Mutating an antibody Fv against putative ComF operon protein 2

The target was putative ComF operon protein 2 from Aneurinibacillus, whose residues appear without a prefix: MKMVNVLEEIAWEVLNEHWDHLDLLCKCEQCKGDVYALMMNALPPRYVTTDAGRVFIKVEFMNEQSLTNVLCQLAKAAEIVAVKPSHPLPNPDLPTVVE

The starting Fv had heavy (H:) and light (L:) chains, each numbered sequentially: VH: EVQLQESGPSLVKPSQTLSLTCSVTGDFITNNTWSWIRKFPGNKLEYMGYIKSDGTTYYHPSLKSRISITRDTSKNQYYLQLNSVTTEDTATYYCARGANQYWGQGTSVTVSS VL: DIVLTQSPATLSVTPGDSVSLSCRASQSIIVALHWYQQKSHESPRLLIKYAMIPSSGIPSRFSGSGSGTDFTLSINSVETEDFGMYFCQQSRTSHDTFGGGTKLEIK

Backbone model:
């Protein structure tokens, strides 16, 4: 039996839809993954075992009230990563490090 | 900290091309999304378009036939080109990063014969 | 295009007053609505993102509410530095648009 959390798809789709407009110090794949992880940890999971169940949950998230929470968690996650990125930031104003 | 500074001509004649430069310090232009926004007389703001970290662009449909946004990663600069300007393109032009939390000071451009 | 209608166009108040500024969208933008302040001779400053989340460093007297089509920026106890223009902006679609602005001025 294959079980999937439909919020993984929904959160990822919402993250990608809004990614270009987020204000982060760095928009690398690590920072995007950190935002995604924070979103996922803040959203109640929706596990299903059938394609019909997956479609049912995705239709539920066409509802504006359901999407409001996902967008709010996106914005909150982005703020956390913007303040405390998990890796050092490169600084273009510093001399190039060679050798 | 990130700083953005617009530069370019303050006066452009109708039918010419407006060319502006945004110089960025405190961040690599390959790390983020960089946009151009303008404010018309009467305080109307217009979001013109942006260049993404991978170098691809988005342009507002009302400008798509006339606008070009490019960059030079070696100079850490990105550029606005607006072709065939008219007096209706008279505005203050801003460059901005990401969700528009960091803005340049703005540069006033007048289109007049 | 999604049209954002701000009202009132001008709001005259005395420092210490509490005020509400309205932004209405021509179609639902869920919570993809952002508020900016622009004082004379300054660049715009992002105040509120996603309808209700304050940007970093924004004073607590600023708050946002609303969803769907009707949004409100509230300023509790206006200070003299708060006078200027206020704009809403939507990012629900790739065709980002701004409202026409509300001027907050001293009475």
């Amino acid at each position: 039996m294959k079980m999937v959390n439909v919020l993984e798809e929904i959160a990822w789709e919402v993250l990608n839809e809004h990614w270009d407009h987020l204000d982060l110090l760095c928009k690398c794949e690590q920072c995007k993954g950190d935002v995604y992880a924070l979103m996922m940890n803040a959203l109640p999971p929706r596990y299903v075992t059938t394609d019909a169940g997956r479609v049912f949950i995705k239709v539920e998230f066409m509802n504006e009230q359901s999407l409001t929470n996902v967008l709010c968690q996106l914005a909150k996650a982005a703020e956390i990563v913007a303040v405390k990125p998990s890796h050092p930031l490169p600084n273009p104003d510093l001399p190039t490090v060679v050798e | 900290e990130v700083q953005l500074q617009e530069s370019g001509p303050s006066l452009v004649k109708p039918s010419q091309t407006l060319s502006l430069t945004c110089s960025v310090t405190g961040d690599f232009i390959t790390n983020n999304t960089w946009s151009w926004i303008r404010k018309f007389p009467g305080n109307k703001l217009e979001y013109m378009g942006y260049i993404k970290s991978d170098g691809t662009t988005y342009y507002h449909p009302s400008l798509k036939s006339r606008i070009s946004i490019t960059r030079d990663t070696s100079k850490n600069q990105y550029y606005l080109q607006l072709n065939s300007v008219t007096t209706e393109d008279t505005a203050t032009y801003y460059c901005a990063r990401g969700a528009n939390q960091y803005w340049g000071q703005g540069t006033s451009v007048t289109v007049s014969s | 295009d999604i049209v954002l209608t701000q009202s009132p166009a001008t709001l005259s108040v005395t420092p210490g007053d509490s005020v509400s500024l309205s932004c209405r969208a021509s179609q639902s933008i869920i919570v993809a609505l952002h508020w900016y302040q622009q004082k004379s001779h300054e660049s715009p400053r992002l105040l509120i993102k996603y309808a209700m989340i304050p940007s970093s460093g924004i004073p607590s007297r600023f708050s946002g509410s609303g969803s769907g089509t009707d949004f409100t920026l509230s300023i509790n106890s206006v200070e003299t530095e708060d006078f200027g223009m206020y704009f809403c902006q939507q990012s629900r679609t790739s065709h980002d648009t701004f409202g026409g602005g509300t001027k907050l001025e001293i009475k």

Nothing was measured at the bench; every structure and every effect on binding was predicted.

Round 1 mutated H:phenylalanine 28 to serine and L:arginine 92 to phenylalanine. H:Phe28 had rested against Pro90, Asn91 and Pro92, while L:Arg92 had formed a salt bridge with Glu17. The binder was now predicted to bind less readily, so the starting design remained the running best. The mutant could not be placed reliably on the target, leaving the lost ring and the lost charge as possible causes.

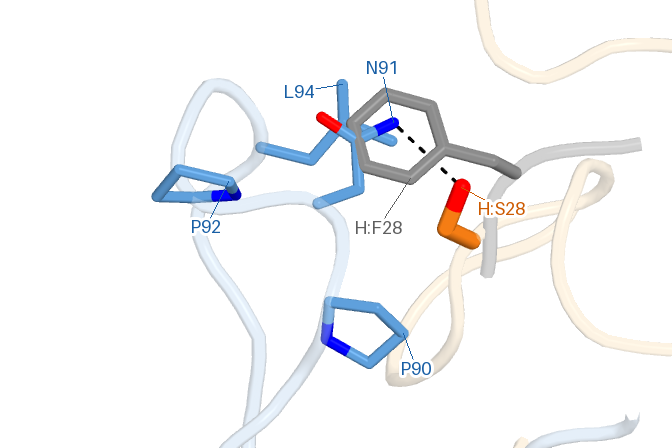
H:phenylalanine 28 to serine beside Pro90, Asn91 and Pro92, with the old side chain gray, the new one orange and target residues blue. Dashes in these pictures mark polar contacts in a single prediction; the text counts only contacts that most of the models share.

Round 2 changed L:valine 31 to threonine and L:tyrosine 50 to asparagine. The valine had touched Thr68 and Leu71; the tyrosine had touched Ala75 and hydrogen-bonded to His18. The pair was predicted to underperform the running best and was dropped. No trustworthy structure emerged, but small polar side chains may cover these helical, largely nonpolar surfaces poorly.

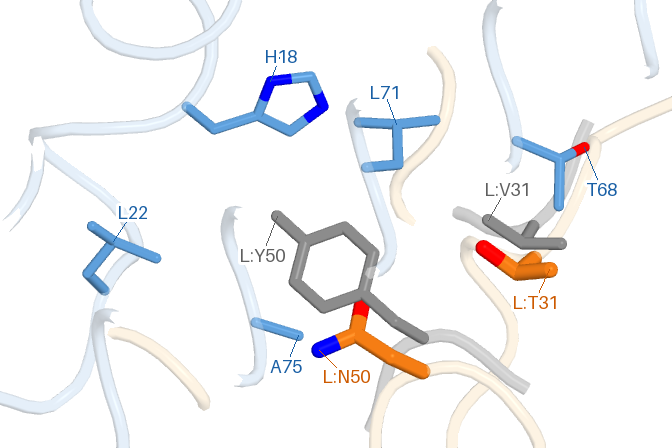
L:valine 31 to threonine and L:tyrosine 50 to asparagine, with His18, Thr68, Leu71 and Ala75.

Round 3 mutated H:phenylalanine 28 to tyrosine and H:asparagine 31 to tyrosine. The former had lain along Pro90 to Pro92, and the latter had shared a backbone hydrogen bond with Lys27. Predicted binding showed essentially no change, and neither was kept. H:Tyr28 added a hydrogen bond to the Asn91 backbone, while H:Tyr31 kept the Lys27 bond and reached Cys26 and Pro90. Packing lost elsewhere, at Lys27 and Asp23, may have offset these gains.

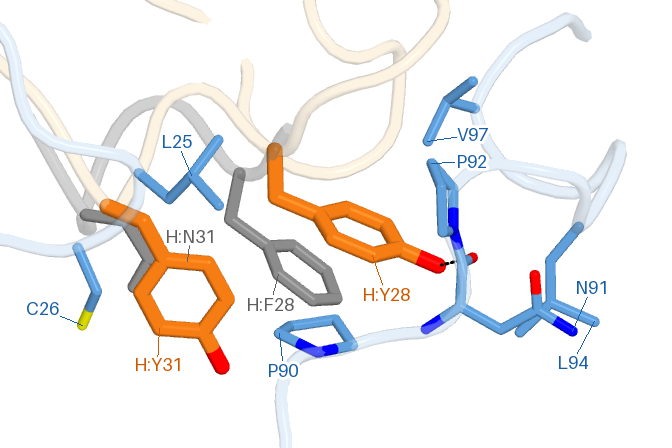
H:phenylalanine 28 to tyrosine and H:asparagine 31 to tyrosine, with Cys26, Pro90, Asn91 and Pro92.

Round 4 changed H:alanine 99 to valine and L:valine 31 to isoleucine. H:Ala99 had touched Leu22 and Asp23 and shared a backbone hydrogen bond with His21; L:Val31 had met Thr68 and Leu71. The binder was now expected to bind more readily and became the running best. H:Val99 packed against His21, as did L:Asp96, and L:Ile31 against Leu71 and Cys72, although L:Tyr50 lost its His18 bond. Slightly larger hydrophobic side chains plausibly filled space better, but neither mutation could be credited alone.

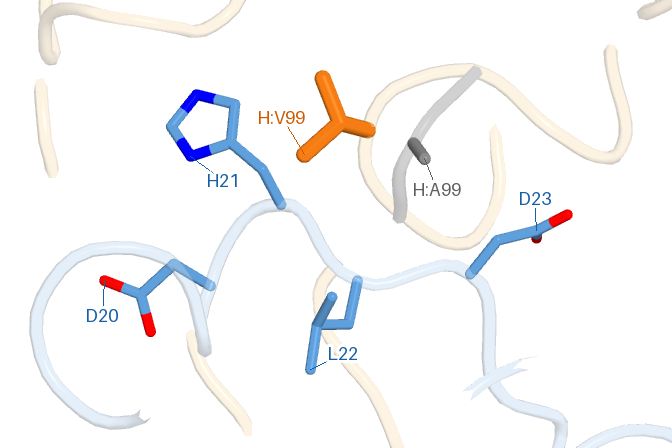
H:alanine 99 to valine, with Asp20, His21, Leu22 and Asp23.

Round 5 mutated H:phenylalanine 28 to tyrosine and L:serine 28 to methionine. The phenylalanine had covered Pro90 to Pro92, and the serine had hydrogen-bonded to Glu64. The pair roughly matched the running best in predicted binding and was set aside. H:Tyr28 touched Pro90 and bonded to the Leu94 backbone, while L:Met28 leaned on Glu64, apparently an even trade.

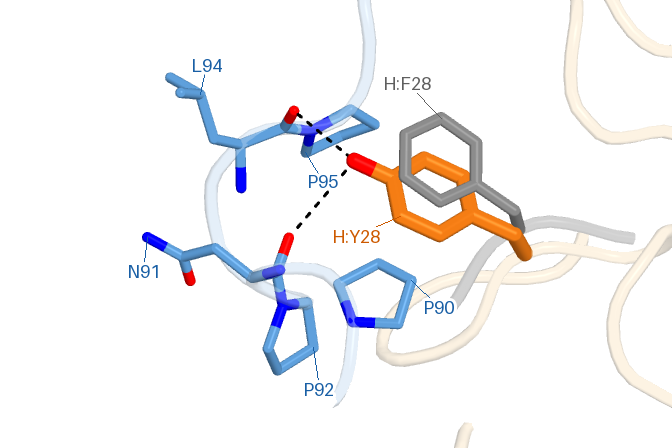
H:phenylalanine 28 to tyrosine, with Pro90, Asn91, Pro92 and Leu94.

Round 6 changed H:phenylalanine 28 to serine and L:serine 91 to threonine, replacing residues that had touched the Pro90 loop and His21, respectively. The computed change in binding was negligible, and the running best stood. L:Thr91 still met His21, but H:Ser28 made no lasting contact. The ring therefore seemed dispensable here, which cast suspicion on the L:Arg92 mutation in round 1, although the backgrounds differed.

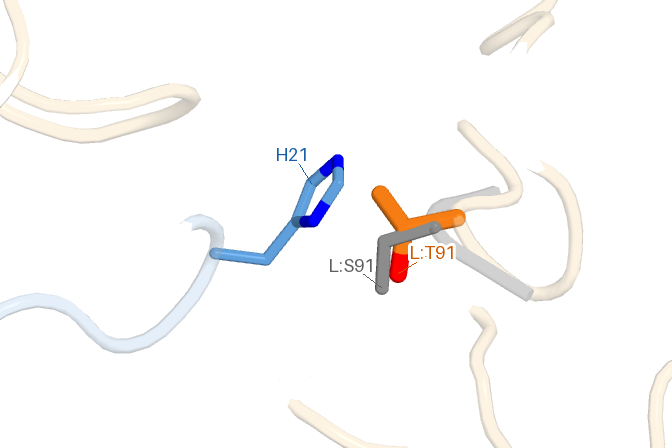
L:serine 91 to threonine, with His21.

Round 7 mutated H:asparagine 31 to arginine and L:isoleucine 30 to proline. The asparagine had bonded to Lys27, and the isoleucine had spanned Leu67, Thr68 and Leu71. The binder was predicted to bind much as before, so neither was retained. H:Arg31 kept the Lys27 bond, which uses only backbone atoms, and added one to the Pro90 backbone. L:Pro30 reached only Leu67, and Glu64 switched its hydrogen bond from L:Ser28 to L:Gly68. Gains and losses may have cancelled.

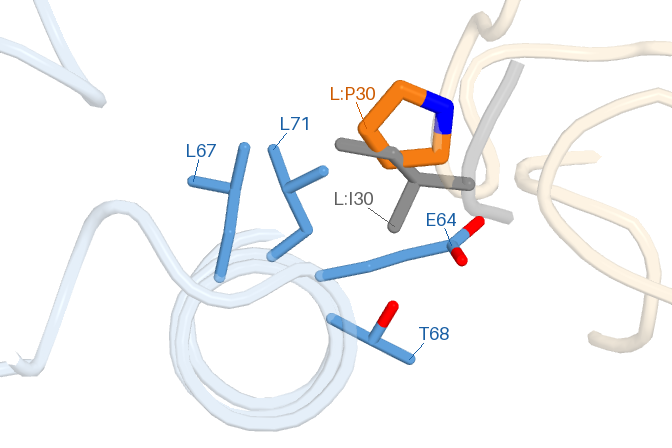
L:isoleucine 30 to proline, with Glu64, Leu67, Thr68 and Leu71.

Round 8 changed H:phenylalanine 28 to tyrosine and L:serine 28 to glycine. The old residues had packed along the Pro90 loop and hydrogen-bonded to Glu64, respectively. The modelled pair stood about level with the running best and was discarded. H:Tyr28 touched only Asn91, and L:Gly28 merely grazed Glu64. As in round 5, the serine's hydrogen bond appeared to matter little, perhaps because water can replace it.

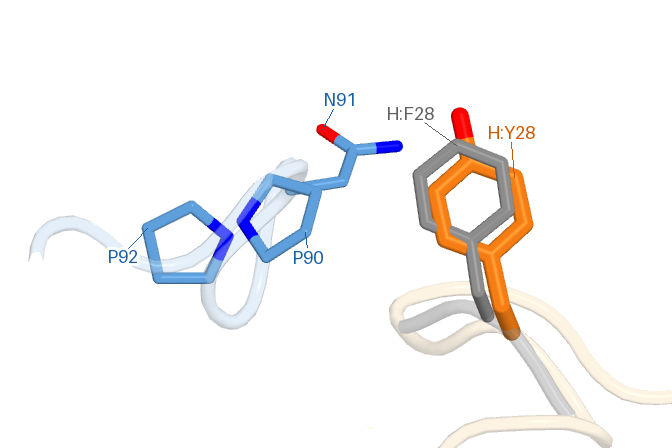
H:phenylalanine 28 to tyrosine, with Pro90, Asn91 and Pro92.

Round 9 mutated L:isoleucine 30 to leucine and L:serine 94 to asparagine. The isoleucine had sat against Leu67, Thr68 and Leu71, while the serine had only brushed His21. Predicted binding increased, and both entered the running best. L:Leu30 contacted Glu64, Leu67 and Leu71, whereas L:Asn94 still scarcely reached His21. Leucine branches farther from the backbone than isoleucine and may have fitted this helix better, though its effect was not isolated.

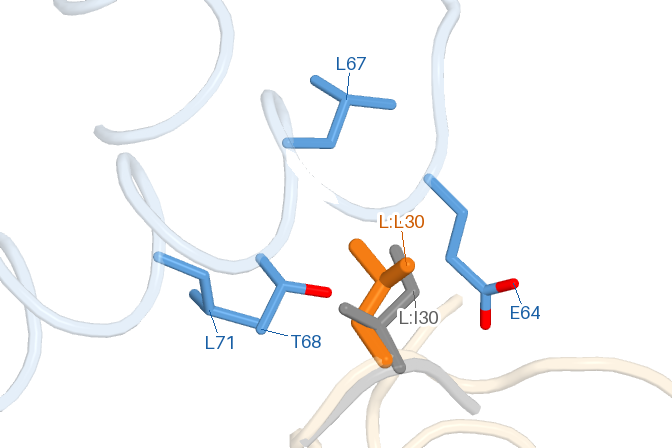
L:isoleucine 30 to leucine, with Glu64, Leu67, Thr68 and Leu71.

Round 10 changed L:lysine 49 to tyrosine and L:asparagine 94 to histidine. The lysine, a framework residue, had formed a salt bridge with Glu79, and the asparagine had skimmed His21. The binder was now predicted to bind far less readily, and both were rejected. L:Tyr49 hardly met Glu79, L:His94 had no stable contact, and the heavy chain lost hydrogen bonds to Lys27 and Asp20. Removing a positive charge beside an acidic residue was a likely contributor.

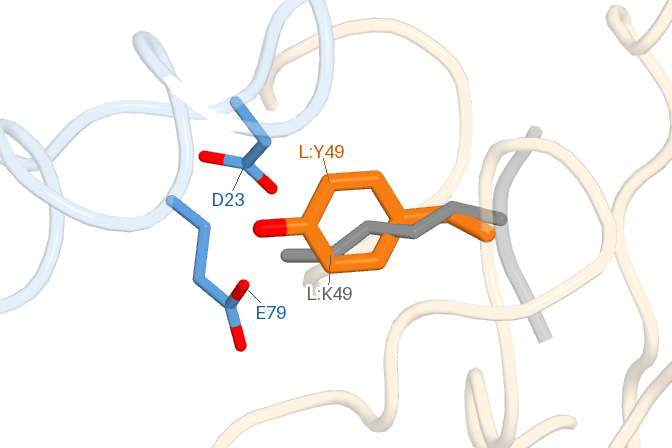
L:lysine 49 to tyrosine, with Asp23 and Glu79.

Round 11 mutated H:phenylalanine 28 to tryptophan and L:leucine 30 to histidine. The phenylalanine had touched Pro90 and Pro92; the leucine had touched Glu64, Leu67 and Leu71. The pair fell far below the running best in predicted binding and was dropped. H:Trp28 shifted to Asn91, Leu94 and Pro95, and L:His30 added a hydrogen bond to Thr68, but H:Asn31 and H:Tyr50 lost their bonds to Lys27 and Asp20. The bulky tryptophan may have displaced the heavy chain, or polar histidine may have suited the target's leucines poorly.

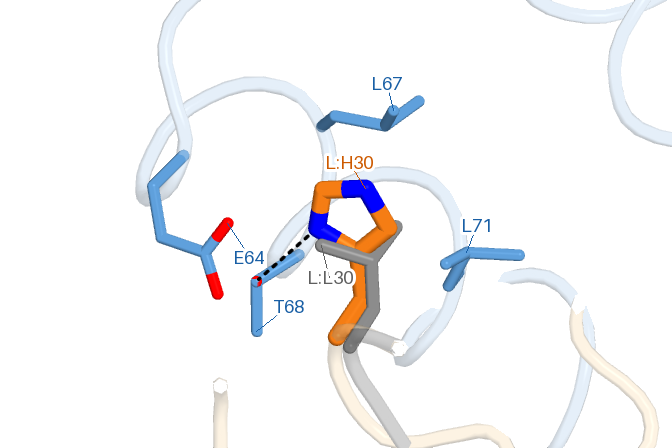
L:leucine 30 to histidine, with Glu64, Leu67, Thr68 and Leu71.

Round 12 changed L:tyrosine 50 to aspartate and L:isoleucine 53 to aspartate. The tyrosine had covered Leu22, Leu71 and Ala75, and the isoleucine Ala75 and Glu79. Computed binding decreased sharply, leaving the running best unchanged. The mutant's position on the target was too uncertain to assign contacts. Carboxylates are costly to bury against hydrophobic residues, and Glu79 probably repelled them as well.

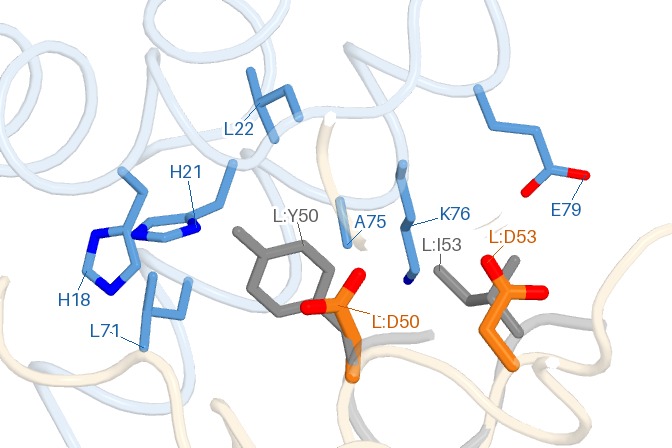
L:tyrosine 50 to aspartate and L:isoleucine 53 to aspartate, with Leu22, Leu71, Ala75 and Glu79.

Round 13 mutated L:methionine 52 to phenylalanine and L:aspartate 96 to leucine. The methionine had lacked a persistent contact in the running best, while the aspartate had touched and hydrogen-bonded to His21. The binder was now predicted to bind more readily, and both were carried forward. L:Phe52 lay against Cys72 and Lys76, L:Leu96 packed against His21, and L:Asn94 gained a hydrogen bond to that histidine. The benefit could have come from the ring's new packing, from removing a partly buried charge, or from both.

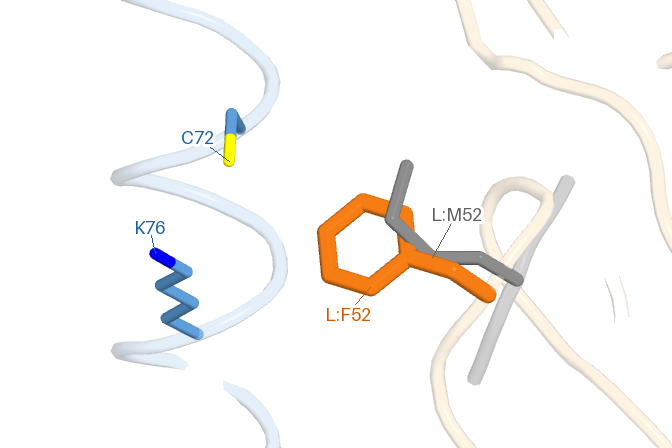
L:methionine 52 to phenylalanine, with Cys72 and Lys76.

Round 14 changed H:asparagine 32 to threonine and H:serine 53 to histidine. The asparagine had bonded to the Leu24 and Leu25 backbones and touched Lys27; the serine had no regular partner on the target. The pair was predicted to roughly match the running best and was not kept. H:Thr32 retained only the Leu24 bond, while H:His53 took over at Lys27. Asp23 gained hydrogen bonds from the heavy-chain backbone but lost a salt bridge with L:Lys49, suggesting a rearrangement without net gain.

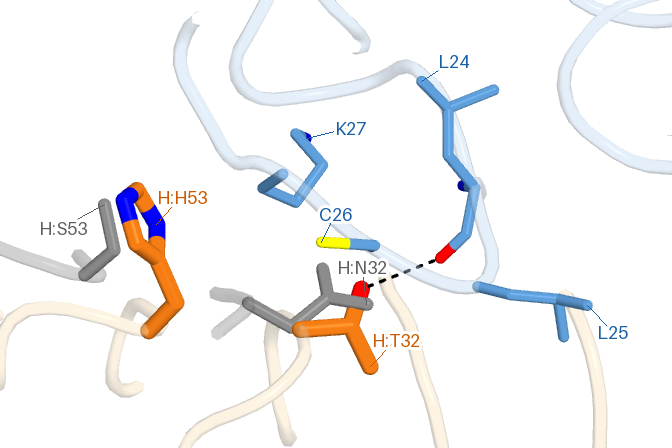
H:asparagine 32 to threonine and H:serine 53 to histidine, with Leu24, Leu25 and Lys27.

Round 15 mutated L:leucine 30 to tyrosine and L:isoleucine 31 to valine. The leucine had contacted Glu64, Leu67 and Leu71, and the isoleucine Leu71 and Cys72. Predicted binding decreased, so the running best stood. L:Tyr30 exchanged Leu71 for Thr68, while L:Val31 kept the same partners. Elsewhere, L:Lys49 lost its Asp23 salt bridge and L:Leu96 left His21. An oversized ring, a shorter neighbour or both may have loosened the fit.

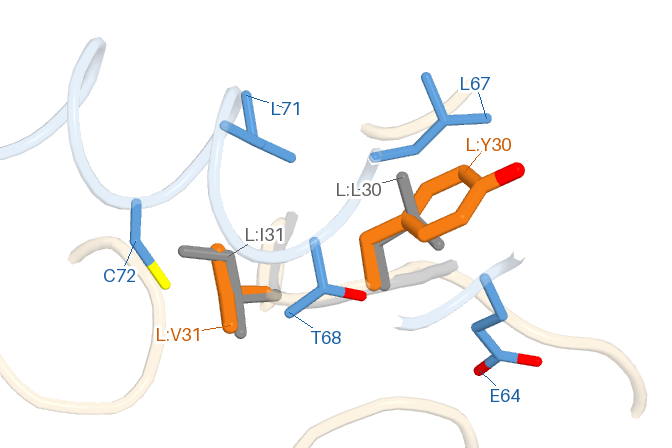
L:leucine 30 to tyrosine and L:isoleucine 31 to valine, with Glu64, Leu67, Thr68, Leu71 and Cys72.

The best design overall came from round 13 and carried H:Val99, L:Leu30, L:Ile31, L:Phe52, L:Asn94 and L:Leu96. It was predicted to bind far better than the start, with moderate confidence in its modelled interface.

Its sequence was: VH: EVQLQESGPSLVKPSQTLSLTCSVTGDFITNNTWSWIRKFPGNKLEYMGYIKSDGTTYYHPSLKSRISITRDTSKNQYYLQLNSVTTEDTATYYCARGVNQYWGQGTSVTVSS VL: DIVLTQSPATLSVTPGDSVSLSCRASQSILIALHWYQQKSHESPRLLIKYAFIPSSGIPSRFSGSGSGTDFTLSINSVETEDFGMYFCQQSRTNHLTFGGGTKLEIK

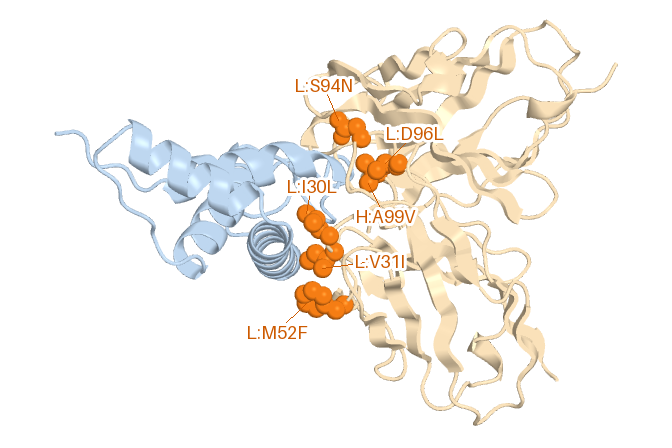
The whole final complex, with the target pale blue, the binder pale orange and side chains that differ from the start as orange spheres.

Taken together, the predictions favored hydrophobic coverage of the target helix from Glu64 to Glu79: leucine at L:30, isoleucine at L:31 and L:53, and aromatic rings at L:50 and L:52. Around His21 they favored nonpolar H:Val99 and L:Leu96, with L:Asn94 supplying a neutral hydrogen bond. The target's acidic residues were best left with their partners, L:Lys49 for Asp23 and Glu79, and H:Tyr50 and H:Lys52 for Asp20, although the latter two were never varied. New contacts from H:28, H:31 and H:53 brought no evident gain. Because mutations always came in pairs, individual blame remained uncertain, but the predictions favored avoiding small polar or acidic residues at L:50, an acid at L:53, histidine or tyrosine at L:30, and loss of the positive charge at L:49.